# Substitutions in a minibinder against a hemerythrin-like protein

The target, a hemerythrin-like domain-containing protein from Myxococcota, presents a chemically mixed site. Nonpolar side chains on its helices and an adjoining loop lie beside charged groups, so a binder must cover the greasy surface without stranding charges away from water. All structures and binding outcomes here are calculated, and only experiments could confirm them.

Target sequence: MGLRAKFSEAHRRLEGVLDRLRRDEQQGSALASSFAMLDRSLRELFDEEEAYLLPRLRRTDPSEAAVLAGQHQALRARLAALRALVTAPIEGSPRGLLVADLMGELAAELRLHRERKEGFLYPWAEQHLGRYLTDSLTPPPPPEDAAPSLTRAAE

Starting design: MSEEDARRLIRFILRLYGAVKNEKARQIIRAIESGSITLDEVYRRVKELRGVDRRALRYIDMVYREARR

Structure prediction before any mutation:
């Protein structure tokens, strides 16, 4: 599976999970658990892009890299807000309505963010980094906030 | 909806819609976090805010009404 397909498919799969959460009437701990899995998976995807893609993009297109990093920061903030809200012991219909609206806003922001990456970052990475990494056999380790084995997922 | 839940939810709404850069909104948030403010006073101060996203104000009104049923 090529680098472009890997990242695009992961992103689209997680958007599908969010769409199911928005359609389902899950409440309480079931919603909190399902959202926690989605939140963790999205953060891991963003972490991987920031470890392997954005540093290299920054060398040739620092403006686009900055926009994407800013979008990651905004998305992480929305994920943190939703995580706090769905786990909070707060009852009442205003909470449910706010959760639904925030999930809708998250879904729209994720779609626009994915479309931006599919329009430039992922094709650029496939052309310049997929061949580069494949030719090297051993990709460089990620930046030193997490130092996983090259043969295992990043931590 | 309890007054405590309403105050906590209003704090979430204020932070989410960018009111954190509004000094008066930050004062409300800090007062909620310290437990030093009533729901009625929170609502009164929120209604005096300027430059706050209309979505935030609409949600806060709903929360206040729900807590006062």
């Amino acid at each position: 599976m090529g680098l472009r397909a890997k990242f695009s498919e992961a992103h689209r799969r997680l958007e599908g999970v969010l769409d199911r959460l928005r359609r389902d009437e899950q409440q309480g701990s079931a919603l909190a658990s399902s959202f926690a899995m989605l939140d963790r998976s999205l953060r891991e995807l963003f972490d991987e892009e920031e470890a392997y893609l954005l540093p290299r993009l920054r060398r040739t297109d620092p403006s686009e890299a900055a926009v994407l990093a800013g979008q990651h920061q905004a998305l992480r903030a929305r994920l943190a807000a939703l995580r706090a809200l769905v786990t909070a012991p707060i009852e009442g219909s205003p909470r449910g309505l706010l959760v639904a609206d925030l999930m809708g806003e998250l879904a729209a922001e994720l779609r626009l963010h994915r479309e931006r990456k599919e329009g430039f970052l992922y094709p650029w990475a496939e052309q310049h980094l997929g061949r580069y990494l494949t030719d090297s056999l051993t990709p460089p380790p990620p930046p030193e906030d997490a130092a996983p084995s090259l043969t295992r997922a990043a931590e | 909806m309890s007054e405590e839940d309403a105050r906590r939810l209003i704090r979430f709404i204020l932070r989410l819609y960018g009111a954190v850069k509004n000094e008066k909104a930050r004062q409300i948030i800090r007062a909620i976090e310290s437990g030093s403010i009533t729901l009625d006073e929170v609502y009164r101060r929120v209604k005096e805010l300027r430059g706050v996203d209309r979505r935030a104000l609409r949600y806060i009104d709903m929360v206040y009404r729900e807590a006062r049923r």

The 69-residue binder meets the site with helices 1 and 4. Every substitution is in the binder, and each variant is built on, and compared with, the best design so far.

## V63T

V63T gives a better predicted binder and is carried forward. Both valine and the similarly shaped but more polar threonine only graze target P94, and binder I13 loses its contact with target L98. The contacts do not explain the gain.

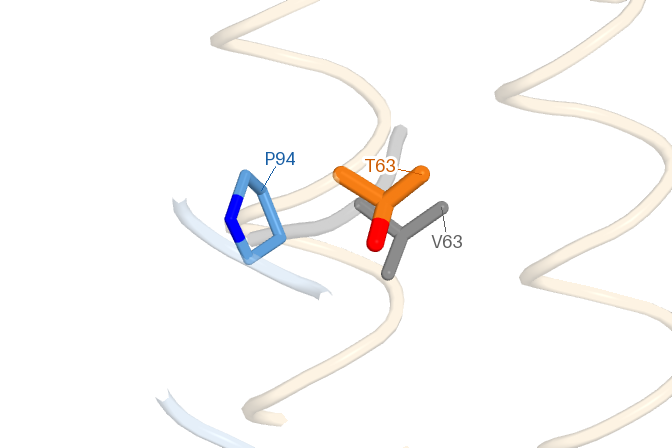
V63T beside target P94, with the old side chain gray, the new one orange and target residues blue. Throughout, dashed lines are the polar contacts of just the one model drawn; the text counts only contacts that most of the models share.

## Y59T

Y59T is far inferior by the score, and no reliable binding pose emerges. In helix 4, the tyrosine lies against target L97, L98 and D101 and hydrogen-bonds to D101. Threonine is probably too short for either role.

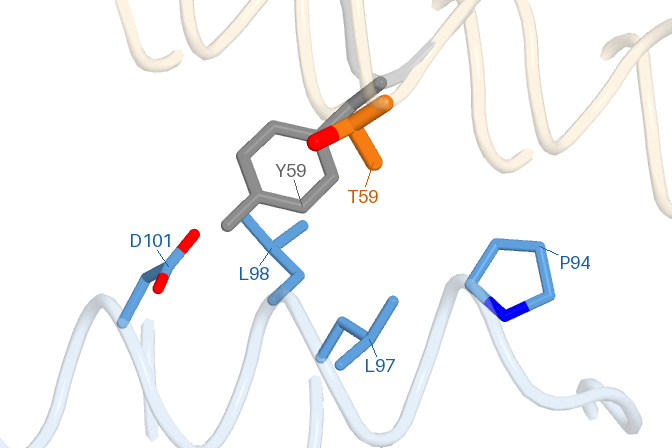
Y59T with target P94, L97, L98 and D101.

## L9Y and E66Y

Together, L9Y and E66Y make a much poorer predicted binder with no dependable pose. Binder L9 had rested against target I90, P94 and R95, and binder E66 against P94. The added rings may crowd this region, but neither can be blamed individually.

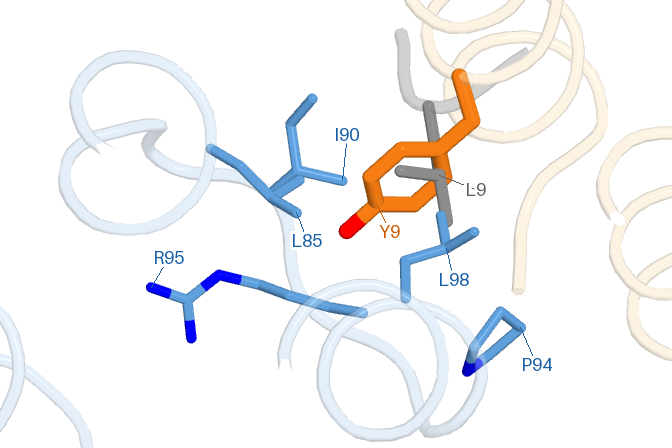
L9Y with target L85, I90, P94, R95 and L98.

## L9M

L9M is inferior by the score. The methionine, in helix 1, keeps target I90 and R95 but lets go of P94. Despite new hydrogen bonds elsewhere, binder E66 also leaves P94, and binder D5 loses its hydrogen bond to the target's E91 backbone. Branched leucine may fit better than a flexible chain.

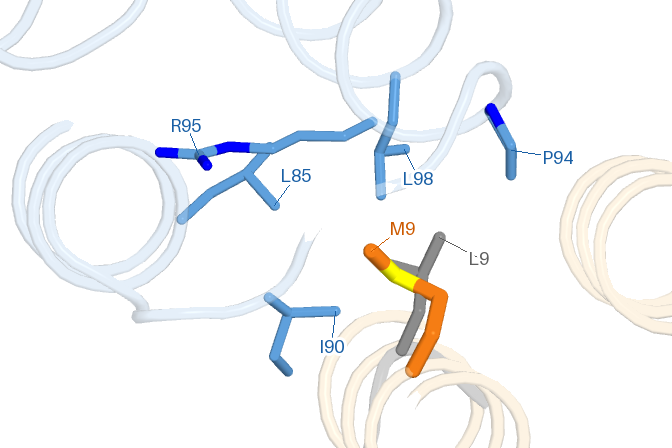
L9M with target L85, I90, P94, R95 and L98.

## R55N

With R55N, the design is a poorer predicted binder. The arginine, in helix 4, forms a salt bridge with target E105, whereas the shorter, neutral asparagine makes no lasting contact. Losing the charge pair is the likely cost.

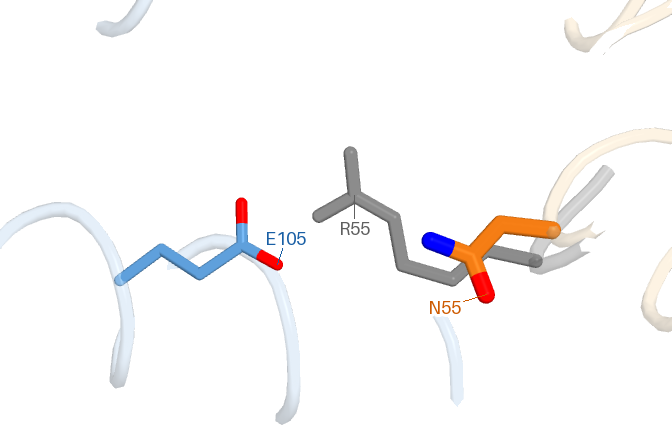
R55N near target E105.

## F12I

F12I yields a poorer predicted binder. From helix 1, the phenylalanine ring spans target A81, A84, L85 and L98, while isoleucine reaches only L85. Binder I13 picks up L98, but D5 loses its backbone hydrogen bond. This nonpolar patch seems to need a broader side chain.

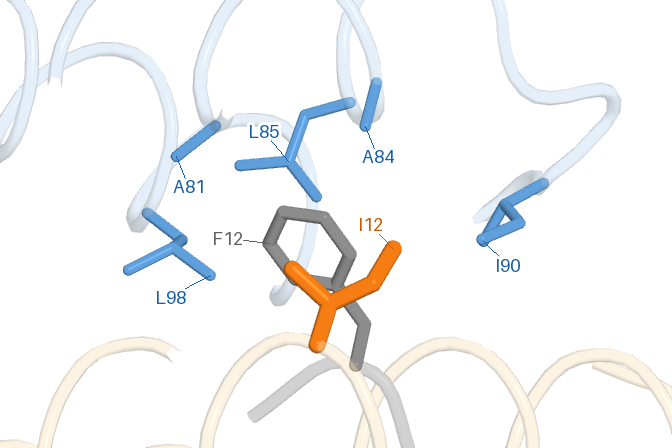
F12I with target A81, A84, L85, I90 and L98.

## R55D

By the score, R55D is far inferior, and the binder cannot be placed with confidence. Aspartate replaces the salt-bridge partner of target E105 with a like charge, which probably turns attraction into repulsion.

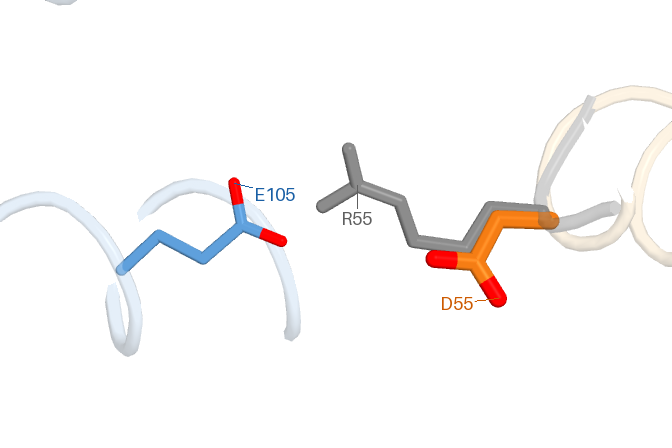
R55D near target E105.

## F12L

F12L is inferior by the score. Like isoleucine, leucine retains only target L85, with binder I13 again touching L98. Because D5 keeps its hydrogen bond this time, reduced coverage of the patch is the likelier shared cause.

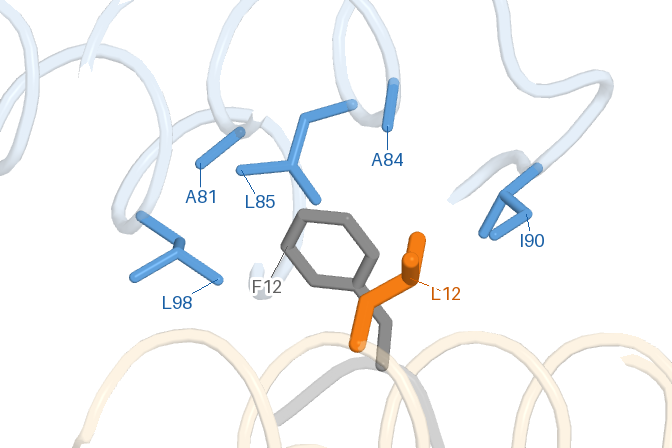
F12L with target A81, A84, L85, I90 and L98.

## L16F

L16F makes a poorer predicted binder. Either side chain reaches from helix 1 to target L102, and the variant even adds contacts, binder F12 with target I90 and binder Y17 with target D101. These changes leave the decline unexplained.

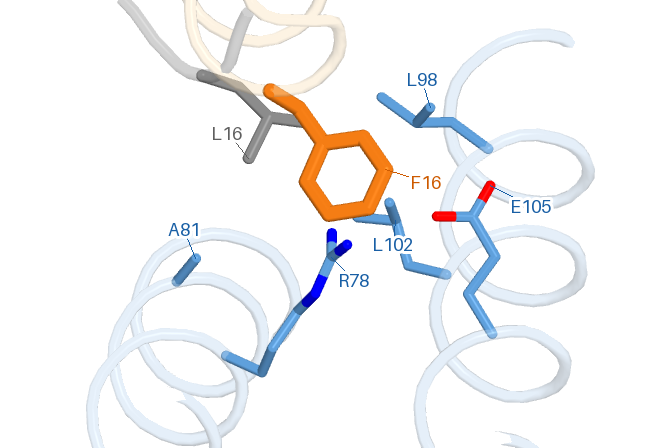
L16F with target R78, A81, L98, L102 and E105.

## Y59I

The Y59I variant is inferior by the score. Isoleucine touches target P94 and L98 but gives up L97 and D101, including the hydrogen bond. Elsewhere, new contacts form while binder D5 and L9 loosen their hold on the target loop. As with threonine, tyrosine's reach and hydroxyl appear to be missed.

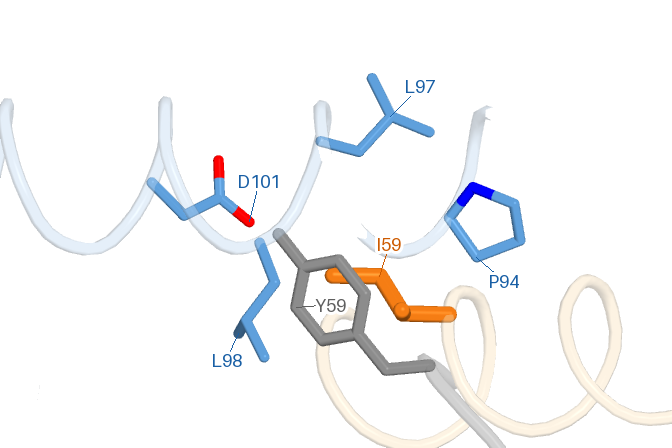
Y59I with target P94, L97, L98 and D101.

## R8Y

A poorer predicted binder results from R8Y. Tyrosine sits against target I90 as arginine does, but its helix 1 neighbors suffer: D5 loses its bond to the target's E91 backbone, and L9 leaves I90. The rigid ring may disturb the fit against this loop.

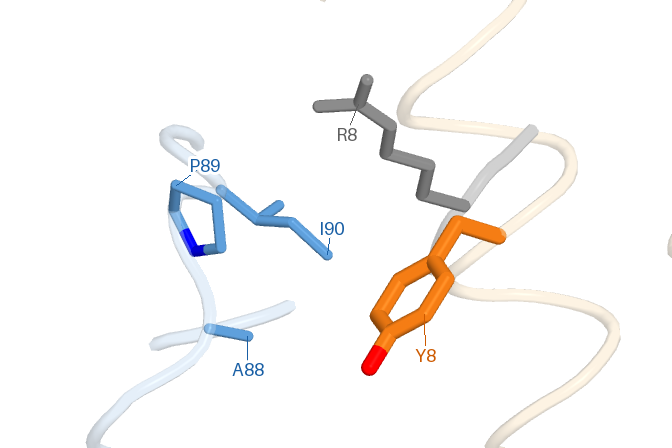
R8Y with target A88, P89 and I90.

## E66Q

E66Q is inferior by the score. The neutral amide, in helix 4, stays against target P94 and gains a hydrogen bond to target S93, while binder D5 loses its own to E91. That trade may be unfavorable, or the negative charge may matter.

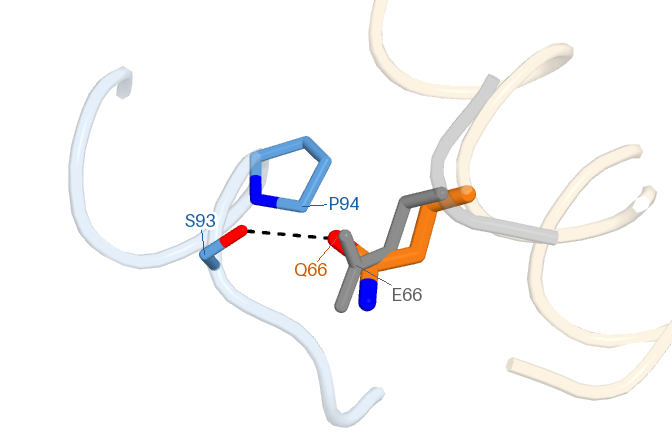
E66Q with target S93 and P94.

## M62L and E66D

Combining M62L and E66D produces a better predicted binder, and both are kept. In helix 4, position 62 trades contact with target L97 for a light touch on P94, while the shorter acid at 66 remains on P94. Binder M1 now meets P94 too, and binder R8 hydrogen-bonds to the target's P89 backbone. Closer seating against the loop may help, though neither substitution can be credited alone.

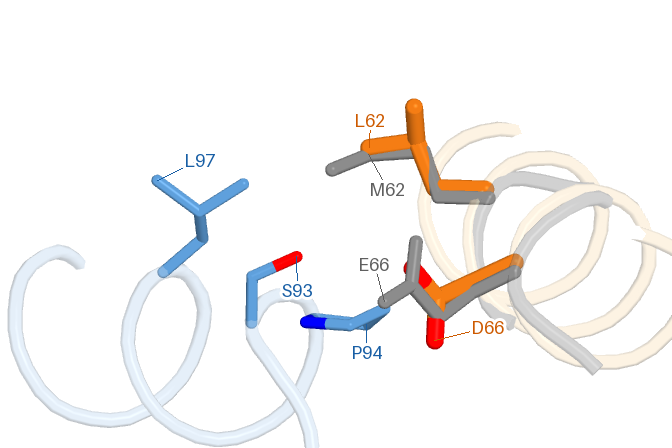
E66D and M62L with target S93, P94 and L97.

## R55K

R55K is superior by the score and joins the best design so far. Lysine preserves the salt bridge with target E105, and also lies against target D101 and pairs with its charge. Its flexible chain and compact positive tip plausibly fit between these acids, which sit a helical turn apart.

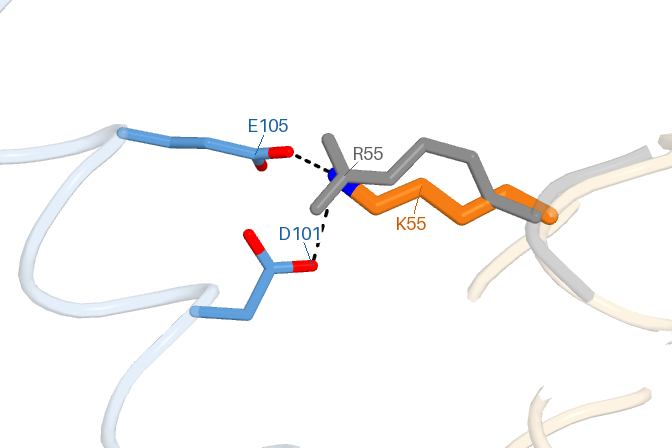
R55K with target D101 and E105.

## R54P

R54P leaves the score essentially unchanged and is not adopted. Neither side chain has a persistent target contact. Proline often disrupts helices, but it appears to be tolerated at this point in helix 4.

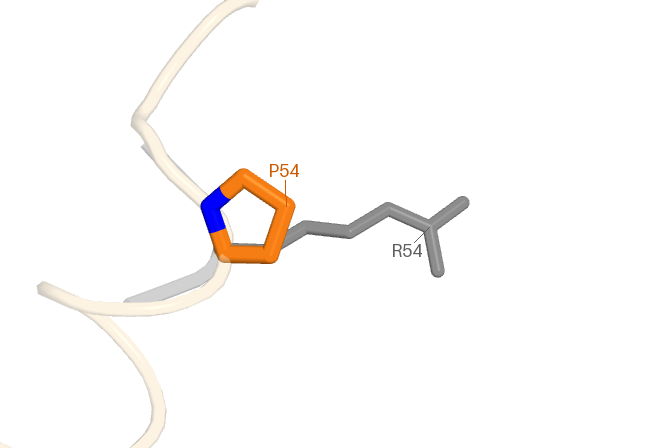
R54P, with no target residue close enough to draw.

## F12H and D66E

F12H with D66E gives a poorer predicted binder. Histidine holds target A84 and L85 but not A81 or L98. The restored glutamate stays on target P94, and binder M1 loses contact with target E91. A smaller, polar ring probably suits the nonpolar patch less well, but the substitutions' effects cannot be separated.

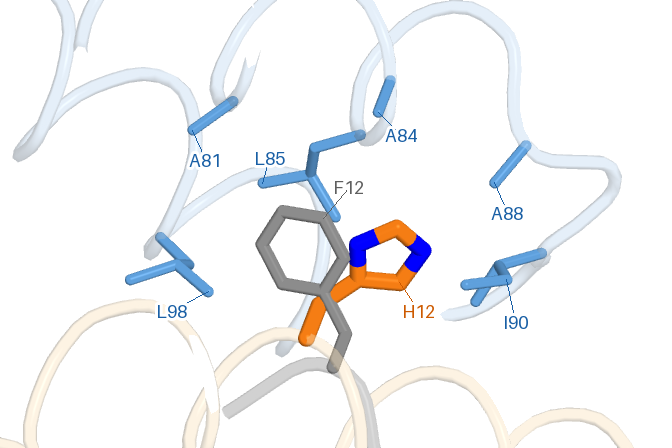
F12H with target A81, A84, L85, A88, I90 and L98.

## R69A

R69A is about level by the score and is not carried forward. The binder's terminal residue makes no sustained target contact as either arginine or alanine, so its charge seems to matter little.

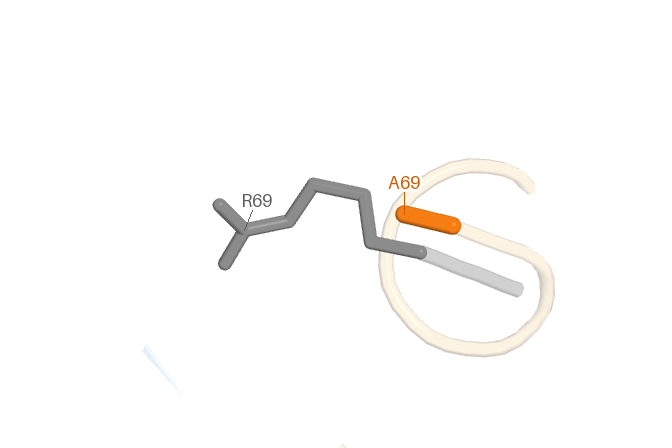
R69A, with no target residue near enough to show.

## K55E

K55E is a much poorer predicted binder, for which no trustworthy pose is found. Glutamate removes the salt bridges with target D101 and E105 and brings another negative charge toward them. As with aspartate, repulsion is the probable cause.

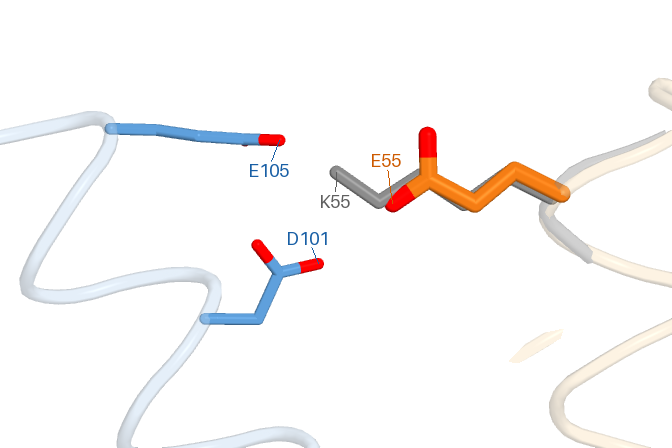
K55E laid onto the earlier design's pose, with target D101 and E105.

## The final design

The best design overall carries R55K, M62L, V63T and E66D. It is far superior to the start by the score, and its interface is predicted with confidence.

Final sequence: MSEEDARRLIRFILRLYGAVKNEKARQIIRAIESGSITLDEVYRRVKELRGVDRKALRYIDLTYRDARR

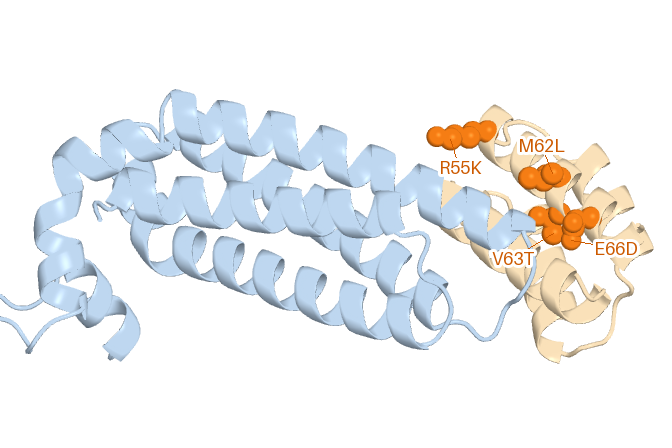
The final complex, with the target pale blue, the binder pale orange and side chains that differ from the start as orange spheres.

## What the predictions favor

At the target's acidic pair, D101 and E105, the predictions favor a positive side chain at binder position 55, with lysine ahead of arginine. Neutral asparagine is poorer there, and acids are especially to be avoided. Beside it, position 59 is best served by tyrosine, whose ring covers target L97 and L98 while it hydrogen-bonds to D101; shorter, branched replacements fall behind.

On the nonpolar surface, the predictions favor phenylalanine at binder position 12, spread across target A81, A84, L85 and L98, over smaller aliphatic side chains. Larger is not always better, since leucine is preferred to methionine at position 9 and to phenylalanine at 16. Binder I13 adds cover on target L98.

Around the target loop, the favored design keeps binder D5 and R8 hydrogen-bonded to the backbone of target E91 and P89, with binder M1 and D66 against target P94. Tyrosine at 8 and glutamine at 66 are disfavored. Leucine at 62 and aspartate at 66 are supported only as a pair, and threonine at 63 helps for no evident reason. Positions 54 and 69, which make no lasting target contact, tolerate the substitutions tried.